# A minibinder on the helix and strand edge of a Roadblock/LC7 domain

A glycine stood out at this site: with no side chain, it left a stretch of helix open for a binder to lie against. It belonged to the target, a Roadblock/LC7 domain-containing protein from a Thermoplasmatota archaeon. All structures and effects on binding described here were computed, not measured.

Target sequence: MMDEFKKVFEGLKKEGVLGLALVDKKGNVIKSDLPSDVHDETFGMMSATIIGASCRANPKLSKGGVERSIVHSKKGNIIISNTSGGLILSVLVDESQDTKALTEKIDKAANEIMKIA

Starting minibinder, 76 residues: DEEFEIPKKNEKVKEFLKKSPIDIKLVDDNLIVEQTKKKGEDPLEMAAYLSFKAGEYIEKKGVDNITVTYIIKVED

The predicted pose of the binder on its target:
């Protein structure tokens, strides 16, 4: 499990993301590699809130109706990938990066983490 | 087995939502939630507040397997 998390994190860092965190449904940070000016616990809690509040569908649905959330701002973009196992992979990317291509890679990475669990 | 834990709504969130109109629309599988903010607001915190409105929309419309995109514009 930890070796696969490391592979996922290394793979995404090669794509040039600014940082990333693996977060549970409660907002606890399981693993992170974030810029020094980003508070890990706050990033994790906000990521979980953004997904959790929007997931108002039947709790029996694996993802609560929301595959992912994307936050676009002048400070950068955040791609928050929801998983069927209740883990969240939240990735901070630069505004100049191709969000669509990264989203696909991030979703694939999140699903790989869930396959090991 | 475990549900998402969502921070309790407070009076600051309610006042924030009253001050700025929220534009919500669904384009294919992308639910676009847009709001203009005043200078100084944290985009991540704004997205967290907006996510409650997105959830209401999703529940009402019964949509599934969507992306929710928050566009946060800064008024100048």
């Amino acid at each position: 499990m930890m070796d696969e998390f490391k592979k996922v994190f290394e793979g995404l860092k090669k794509e040039g993301v600014l940082g990333l965190a693996l977060v549970d449904k409660k907002g606890n940070v399981i693993k992170s590699d974030l810029p020094s000016d980003v508070h890990d616990e706050t990033f994790g809690m906000m990521s979980a809130t953004i997904i959790g509040a929007s997931c108002r569908a039947n709790p029996k649905l694996s993802k609560g109706g929301v595959e992912r959330s994307i936050v676009h701002s002048k400070k950068g973009n955040i791609i928050i990938s929801n998983t069927s196992g209740g883990l969240i992979l939240s990735v901070l990317v630069d505004e100049s990066q191709d969000t669509k291509a990264l989203t696909e890679k991030i979703d694939k990475a999140a699903n790989e983490i869930m396959k090991i669990a | 087995d475990e549900e998402f834990e969502i921070p309790k709504k407070n009076e600051k969130v309610k006042e924030f939502l009253k001050k700025s109109p929220i534009d919500i629309k669904l384009v294919d599988d992308n639910l676009i939630v847009e709001q203009t903010k005043k200078k100084g607001e944290d985009p991540l915190e704004m997205a967290a507040y907006l996510s409650f409105k997105a959830g209401e929309y999703i529940e009402k419309k019964g949509v599934d397997n969507i992306t929710v995109t928050y566009i946060i514009k800064v008024e100048d």

The binder's N-terminal loop ran past target Lys25 and over that glycine, Gly52. Its helix 2 lay along the same target helix, and its strand 3 made backbone hydrogen bonds with the target between Gly65 and His72. Each round made one mutation in the baseline, meaning the best design up to that point.

## Helix 2 and the approach to strand 3

Round 1 made I58L in helix 2, where the binder's Ile58 rested against target Ser54. Introduced into the baseline, the mutation produced a large loss in predicted binding. The variant could not be placed reliably on the target, so its contacts were unknown. Leucine is the same size as isoleucine but branches farther from the backbone, which suggested that shape mattered here.

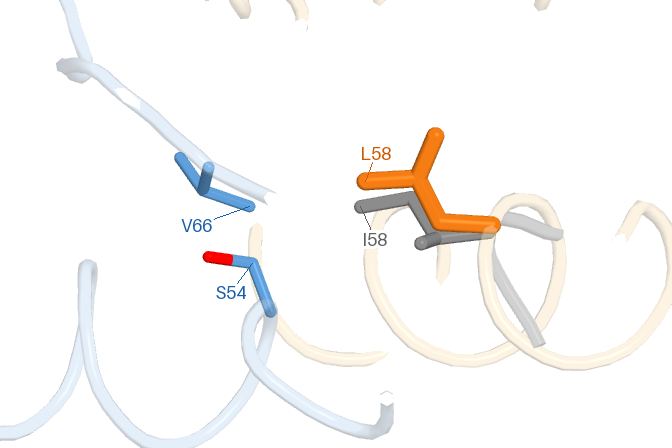
I58L laid onto the earlier design's pose, with the old side chain in gray, the new one in orange, and target Ser54 and Val66 in blue. Only one of the repeated predictions is pictured each time, with dashes for its possible hydrogen bonds; only those that persist from model to model count as bonds in the text.

Round 2 tried G55V, about a turn back along the helix, where binder Gly55 only grazed target Ala53 and Ser54. All told, the variant was predicted to bind far more weakly. Valine reached target Ala53 and Ala57, but binder Phe4, Glu5 and Phe52 lost touch with target Ile51, Lys26 and Ala53, respectively. The helices probably sat too close to admit a branched side chain without shifting the binder.

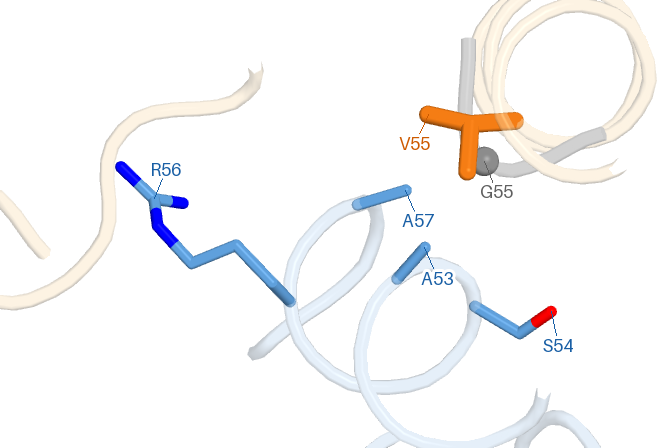
G55V beside target Ala53, Ser54, Arg56 and Ala57.

Round 3 put N65Y in the loop before strand 3, where the backbone of binder Asn65 hydrogen-bonded to that of target Gly65. Compared with the baseline, its modelled binding was judged much worse. No dependable complex emerged to explain why. Asparagine adopts turn conformations that most residues find costly, so tyrosine may have disturbed the entry into the strand.

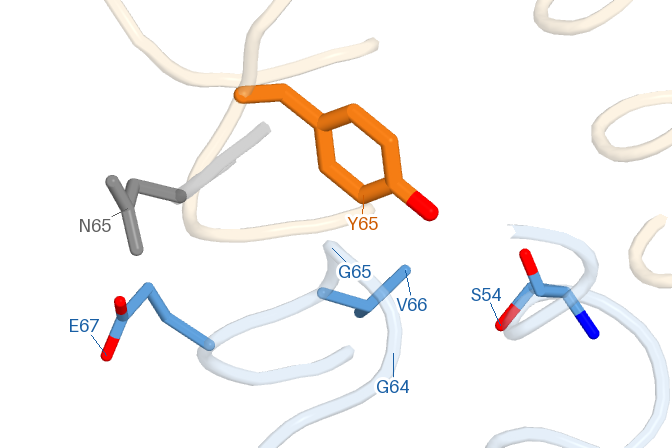
N65Y laid onto the earlier design's pose, with target Ser54 and Gly64 through Glu67.

Round 4 made V68H in strand 3. Binder Val68 lay against target Val66, and its backbone paired with target Arg68 and Ile70. Predicted binding strength came out far below the baseline's, and the variant's position on the target was uncertain. A larger, polar ring likely fitted poorly where a compact hydrocarbon had been.

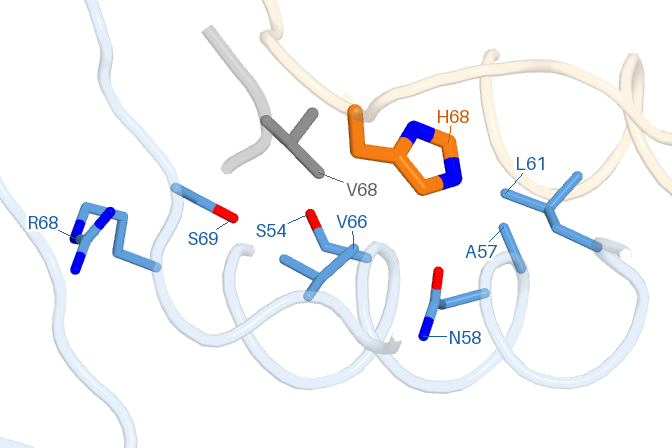
V68H among target residues including Ser54, Asn58, Val66 and Ser69.

## The N-terminal loop and the end of helix 2

Round 5 shortened an acidic side chain with E5D. Binder Glu5 had touched target Lys26 and shared a backbone hydrogen bond with target Lys25. The mutation produced essentially no net change in computed binding and was not kept. Asp5 held no lasting contact with the target, so these two interactions appeared to contribute little on their own.

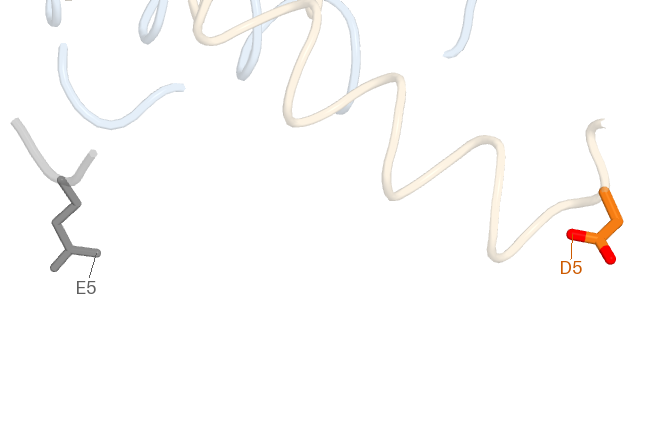
E5D with the old binder laid onto the new pose and no target residue close enough to draw.

Round 6 tried E59Y in helix 2, where binder Glu59 had no consistent partner on the target. Overall, the variant was expected to bind about as well as the baseline, which stayed in place. Tyrosine did settle against target Ala57 and Asn58, but perhaps remained too exposed to water for that to count.

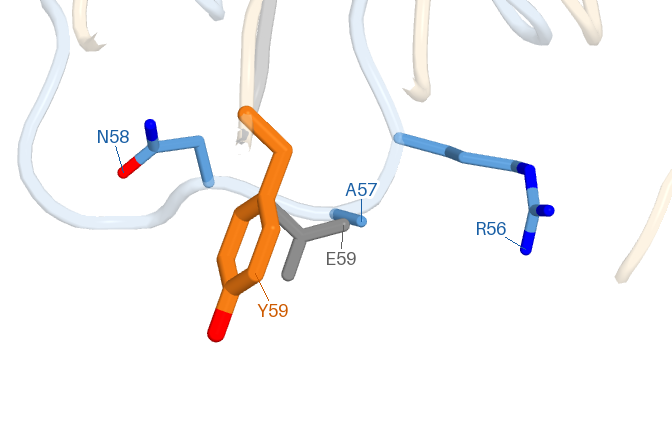
E59Y near target Arg56, Ala57 and Asn58.

Round 7 replaced the same unengaged glutamate through E59H. Its predicted binding was judged roughly equivalent to the baseline's, and Glu59 was retained. Histidine touched target Ala57 and hydrogen-bonded to its backbone, while binder Phe4, Leu44 and Ile58 lost contact with target Ile51, Ile50 and Ser54, respectively. Gains and losses may have cancelled, though three quite different side chains faring alike pointed more simply to a tolerant position.

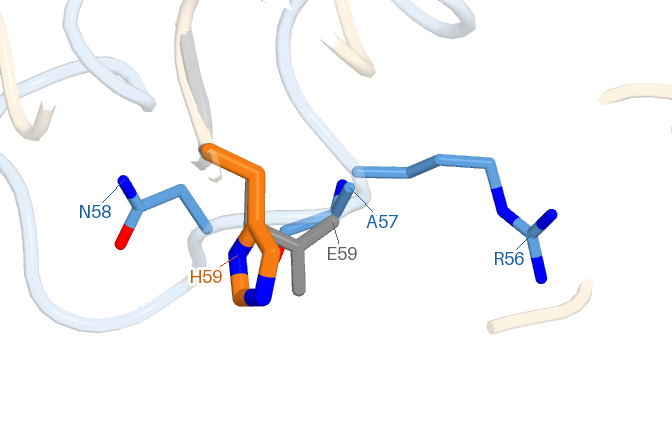
E59H near target Arg56, Ala57 and Asn58.

## Along the target's strand edge

Round 8 reversed a charge with D64K, at a loop position where binder Asp64 leaned on target Leu61. Modelled binding strength seemed level with the baseline, and the mutation was set aside. Lysine merely brushed target Gly65. Apparently neither the negative charge nor the contact with Leu61 was essential.

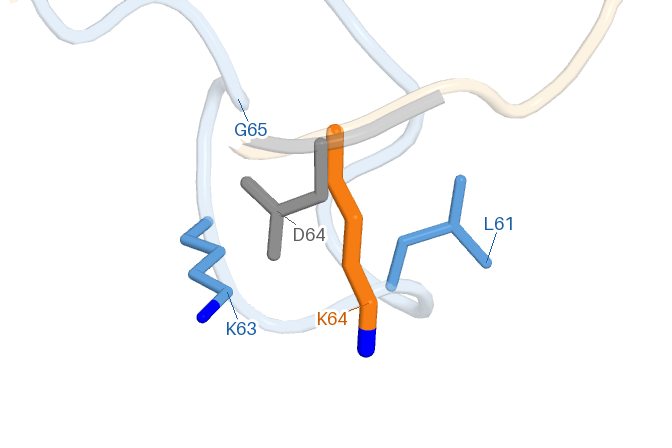
D64K with target Leu61, Lys63 and Gly65.

Round 9 made Y70R in strand 3. Binder Tyr70 covered target Ile50 and Val71, while its backbone paired with target Ile70 and His72. In the baseline, this change produced a steep drop in predicted binding. No trustworthy arrangement of the two chains was found. The ring had bridged hydrophobic residues from the target's helix and strand, and arginine would probably have buried a charge between them.

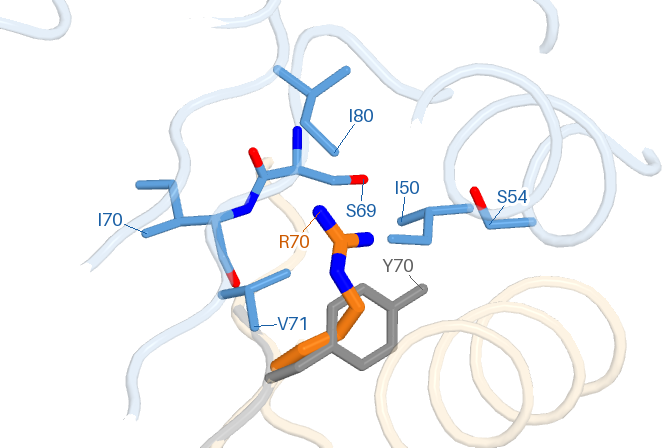
Y70R laid onto the earlier design's pose, with target residues including Ile50, Ile70, Val71 and Ile80.

## The N-terminal loop, strand 3 and helix 2

Round 10 tried E2D, where binder Glu2 made a backbone hydrogen bond to target Lys25. On balance, the variant was predicted to bind much as before, and it was not adopted. Asp2 kept no regular contact with the target. Chain ends are often mobile, which could explain why losing this bond cost so little.

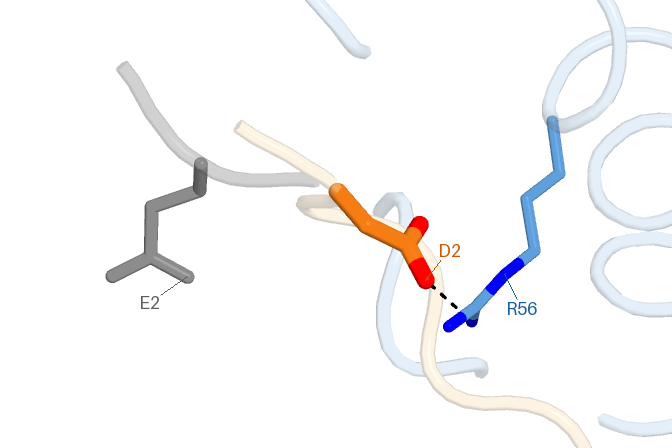
E2D with the old binder laid onto the new pose and target Arg56 drawn.

Round 11 made K8L farther along the loop, where binder Lys8 had no settled contact with the target. Set against the baseline, its computed binding was judged better, and the K8L design became the new baseline. Leu8 lay against target Thr49. Threonine offers a methyl group as well as a hydroxyl, and leucine probably covered that nonpolar surface more readily than a flexible, charged lysine.

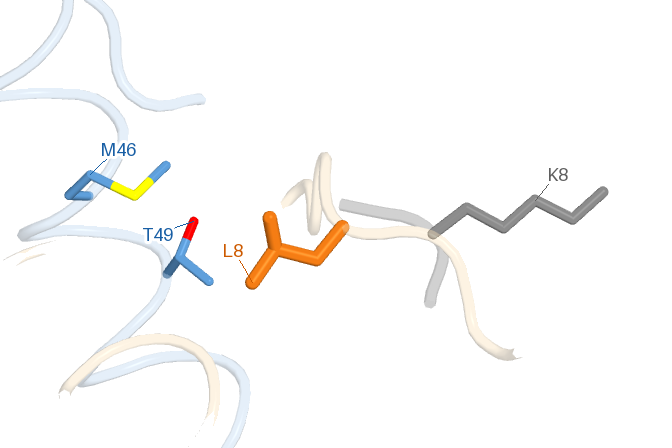
K8L beside target Met46 and Thr49.

Round 12 added V68L, changing the binder valine that met target Val66 and paired with target Arg68 and Ile70. Binding strength was predicted to be far lower than for the baseline. The variant had no well-defined placement on the target. Since nonpolar leucine fared badly, as histidine had, polarity alone was an unlikely explanation. Both are larger than valine and lack the beta-branching that suits a strand.

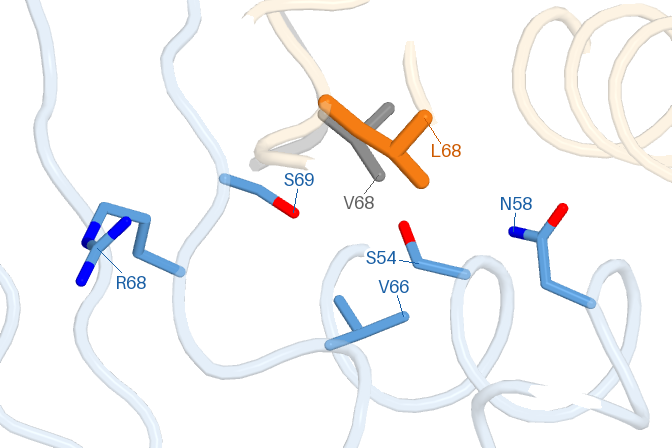
V68L with target Ser54, Asn58, Val66, Arg68 and Ser69.

Round 13 enlarged a loop aromatic with F4W. In the baseline, binder Phe4 sat among target Lys25, Ile51, Gly52, Cys55 and Ile88. The mutation produced a gain in predicted binding and was carried forward with K8L. Trp4 kept all those partners and also reached target Ala48, while binder Ser51 gained a hydrogen bond to the backbone of target Thr49. The broader ring likely filled the space over Gly52 more completely, and may have helped seat helix 2.

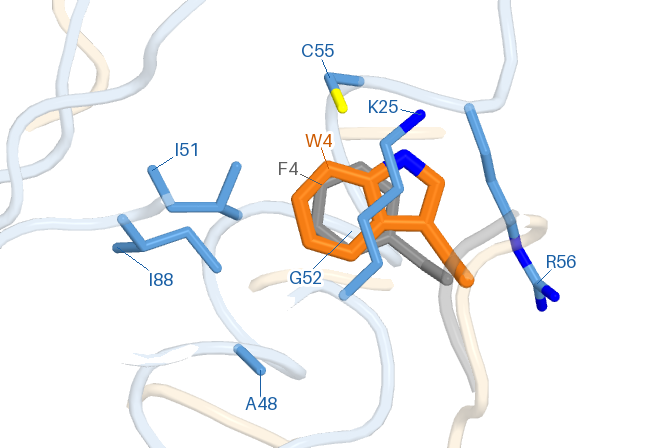
F4W among target residues including Lys25, Ala48, Ile51, Gly52, Cys55 and Ile88.

Round 14 placed another aromatic next door with E3F. Binder Glu3 had only skimmed target Lys25 and Lys26. All told, the variant was expected to bind much more weakly than the baseline. Phe3 pressed against target Lys25, but binder Trp4 lost target Cys55 and Ile88, and binder Glu5 lost its backbone bond to Lys25. The new ring may have drawn the loop aside and partly unseated the tryptophan.

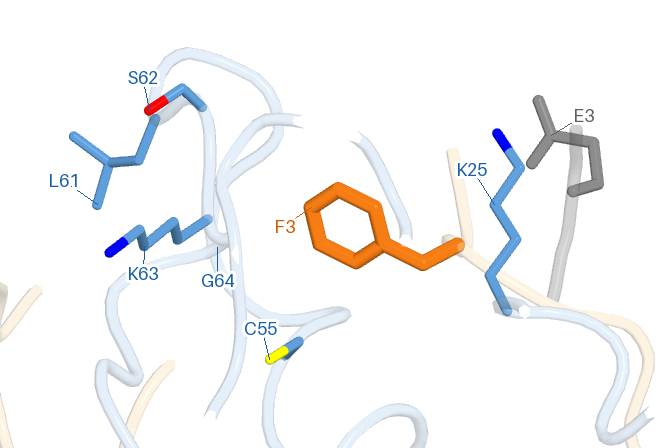
E3F with the old binder laid onto the new pose, showing target Lys25, Cys55 and Leu61 through Gly64.

Round 15 tried P7V. Binder Pro7, which had touched target Thr49 at the start, now rested on target Met45. Compared with the baseline, the variant's modelled binding was judged far worse. Valine made only glancing contact with Thr49, and the hydrogen bonds from binder Glu5 to target Lys25 and from binder Ser51 to target Thr49 disappeared. Proline restricts the backbone, so it had plausibly held the loop in shape.

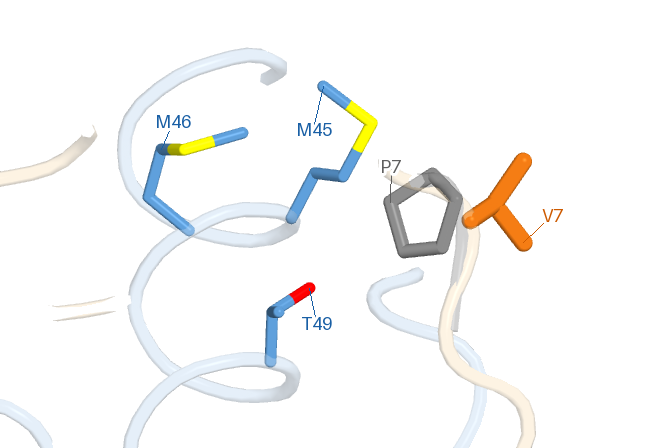
P7V near target Met45, Met46 and Thr49.

Round 16 added a hydroxyl with F52Y in helix 2, where binder Phe52 lay over target Ala53. Predicted binding strength was lower than for the baseline, so phenylalanine stayed. Tyrosine still met Ala53, and the contacts did not explain the loss. The hydroxyl may have been shielded from water without finding a partner.

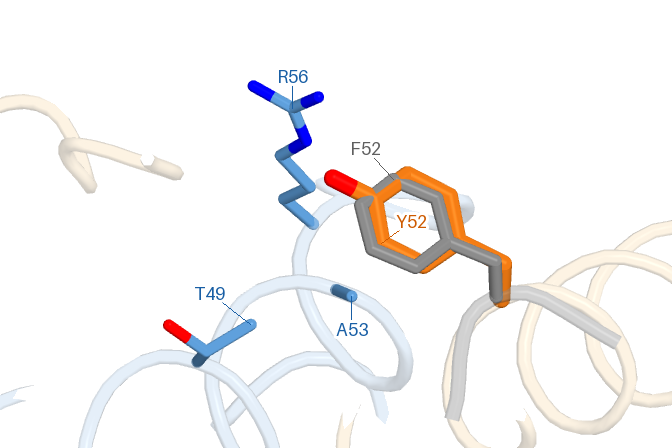
F52Y beside target Thr49, Ala53 and Arg56.

## The whole interface

The best design was F4W/K8L, which was predicted to bind far better than the starting minibinder.

Final sequence: DEEWEIPLKNEKVKEFLKKSPIDIKLVDDNLIVEQTKKKGEDPLEMAAYLSFKAGEYIEKKGVDNITVTYIIKVED

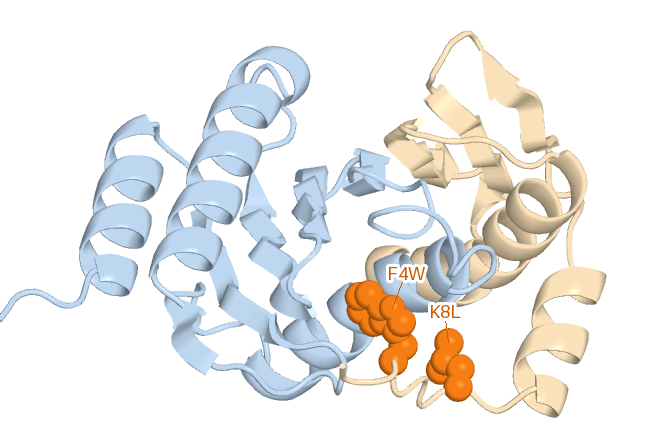
The final complex, with the target in pale blue, the binder in pale orange and the F4W/K8L side chains as orange spheres.

The predictions favored hydrophobic cover for the target helix from the binder's N-terminal loop: a broad tryptophan at position 4 over target Gly52, proline at 7, and leucine at 8 against target Thr49. In helix 2 they preferred phenylalanine at 52, glycine at 55 and isoleucine at 58, all facing the small target residues Ala53 or Ser54. Along the strand pairing they favored asparagine at binder position 65, a compact valine at 68, and tyrosine at 70 across target Ile50 and Val71.

Binder positions 2, 5, 59 and 64 tolerated the mutations tried, without predicted benefit. The changes to avoid were added bulk at 55 or 68, altered branching at 58, a charge at 70, a hydroxyl at 52, an aromatic ring at 3 or 65, and loss of the proline at 7.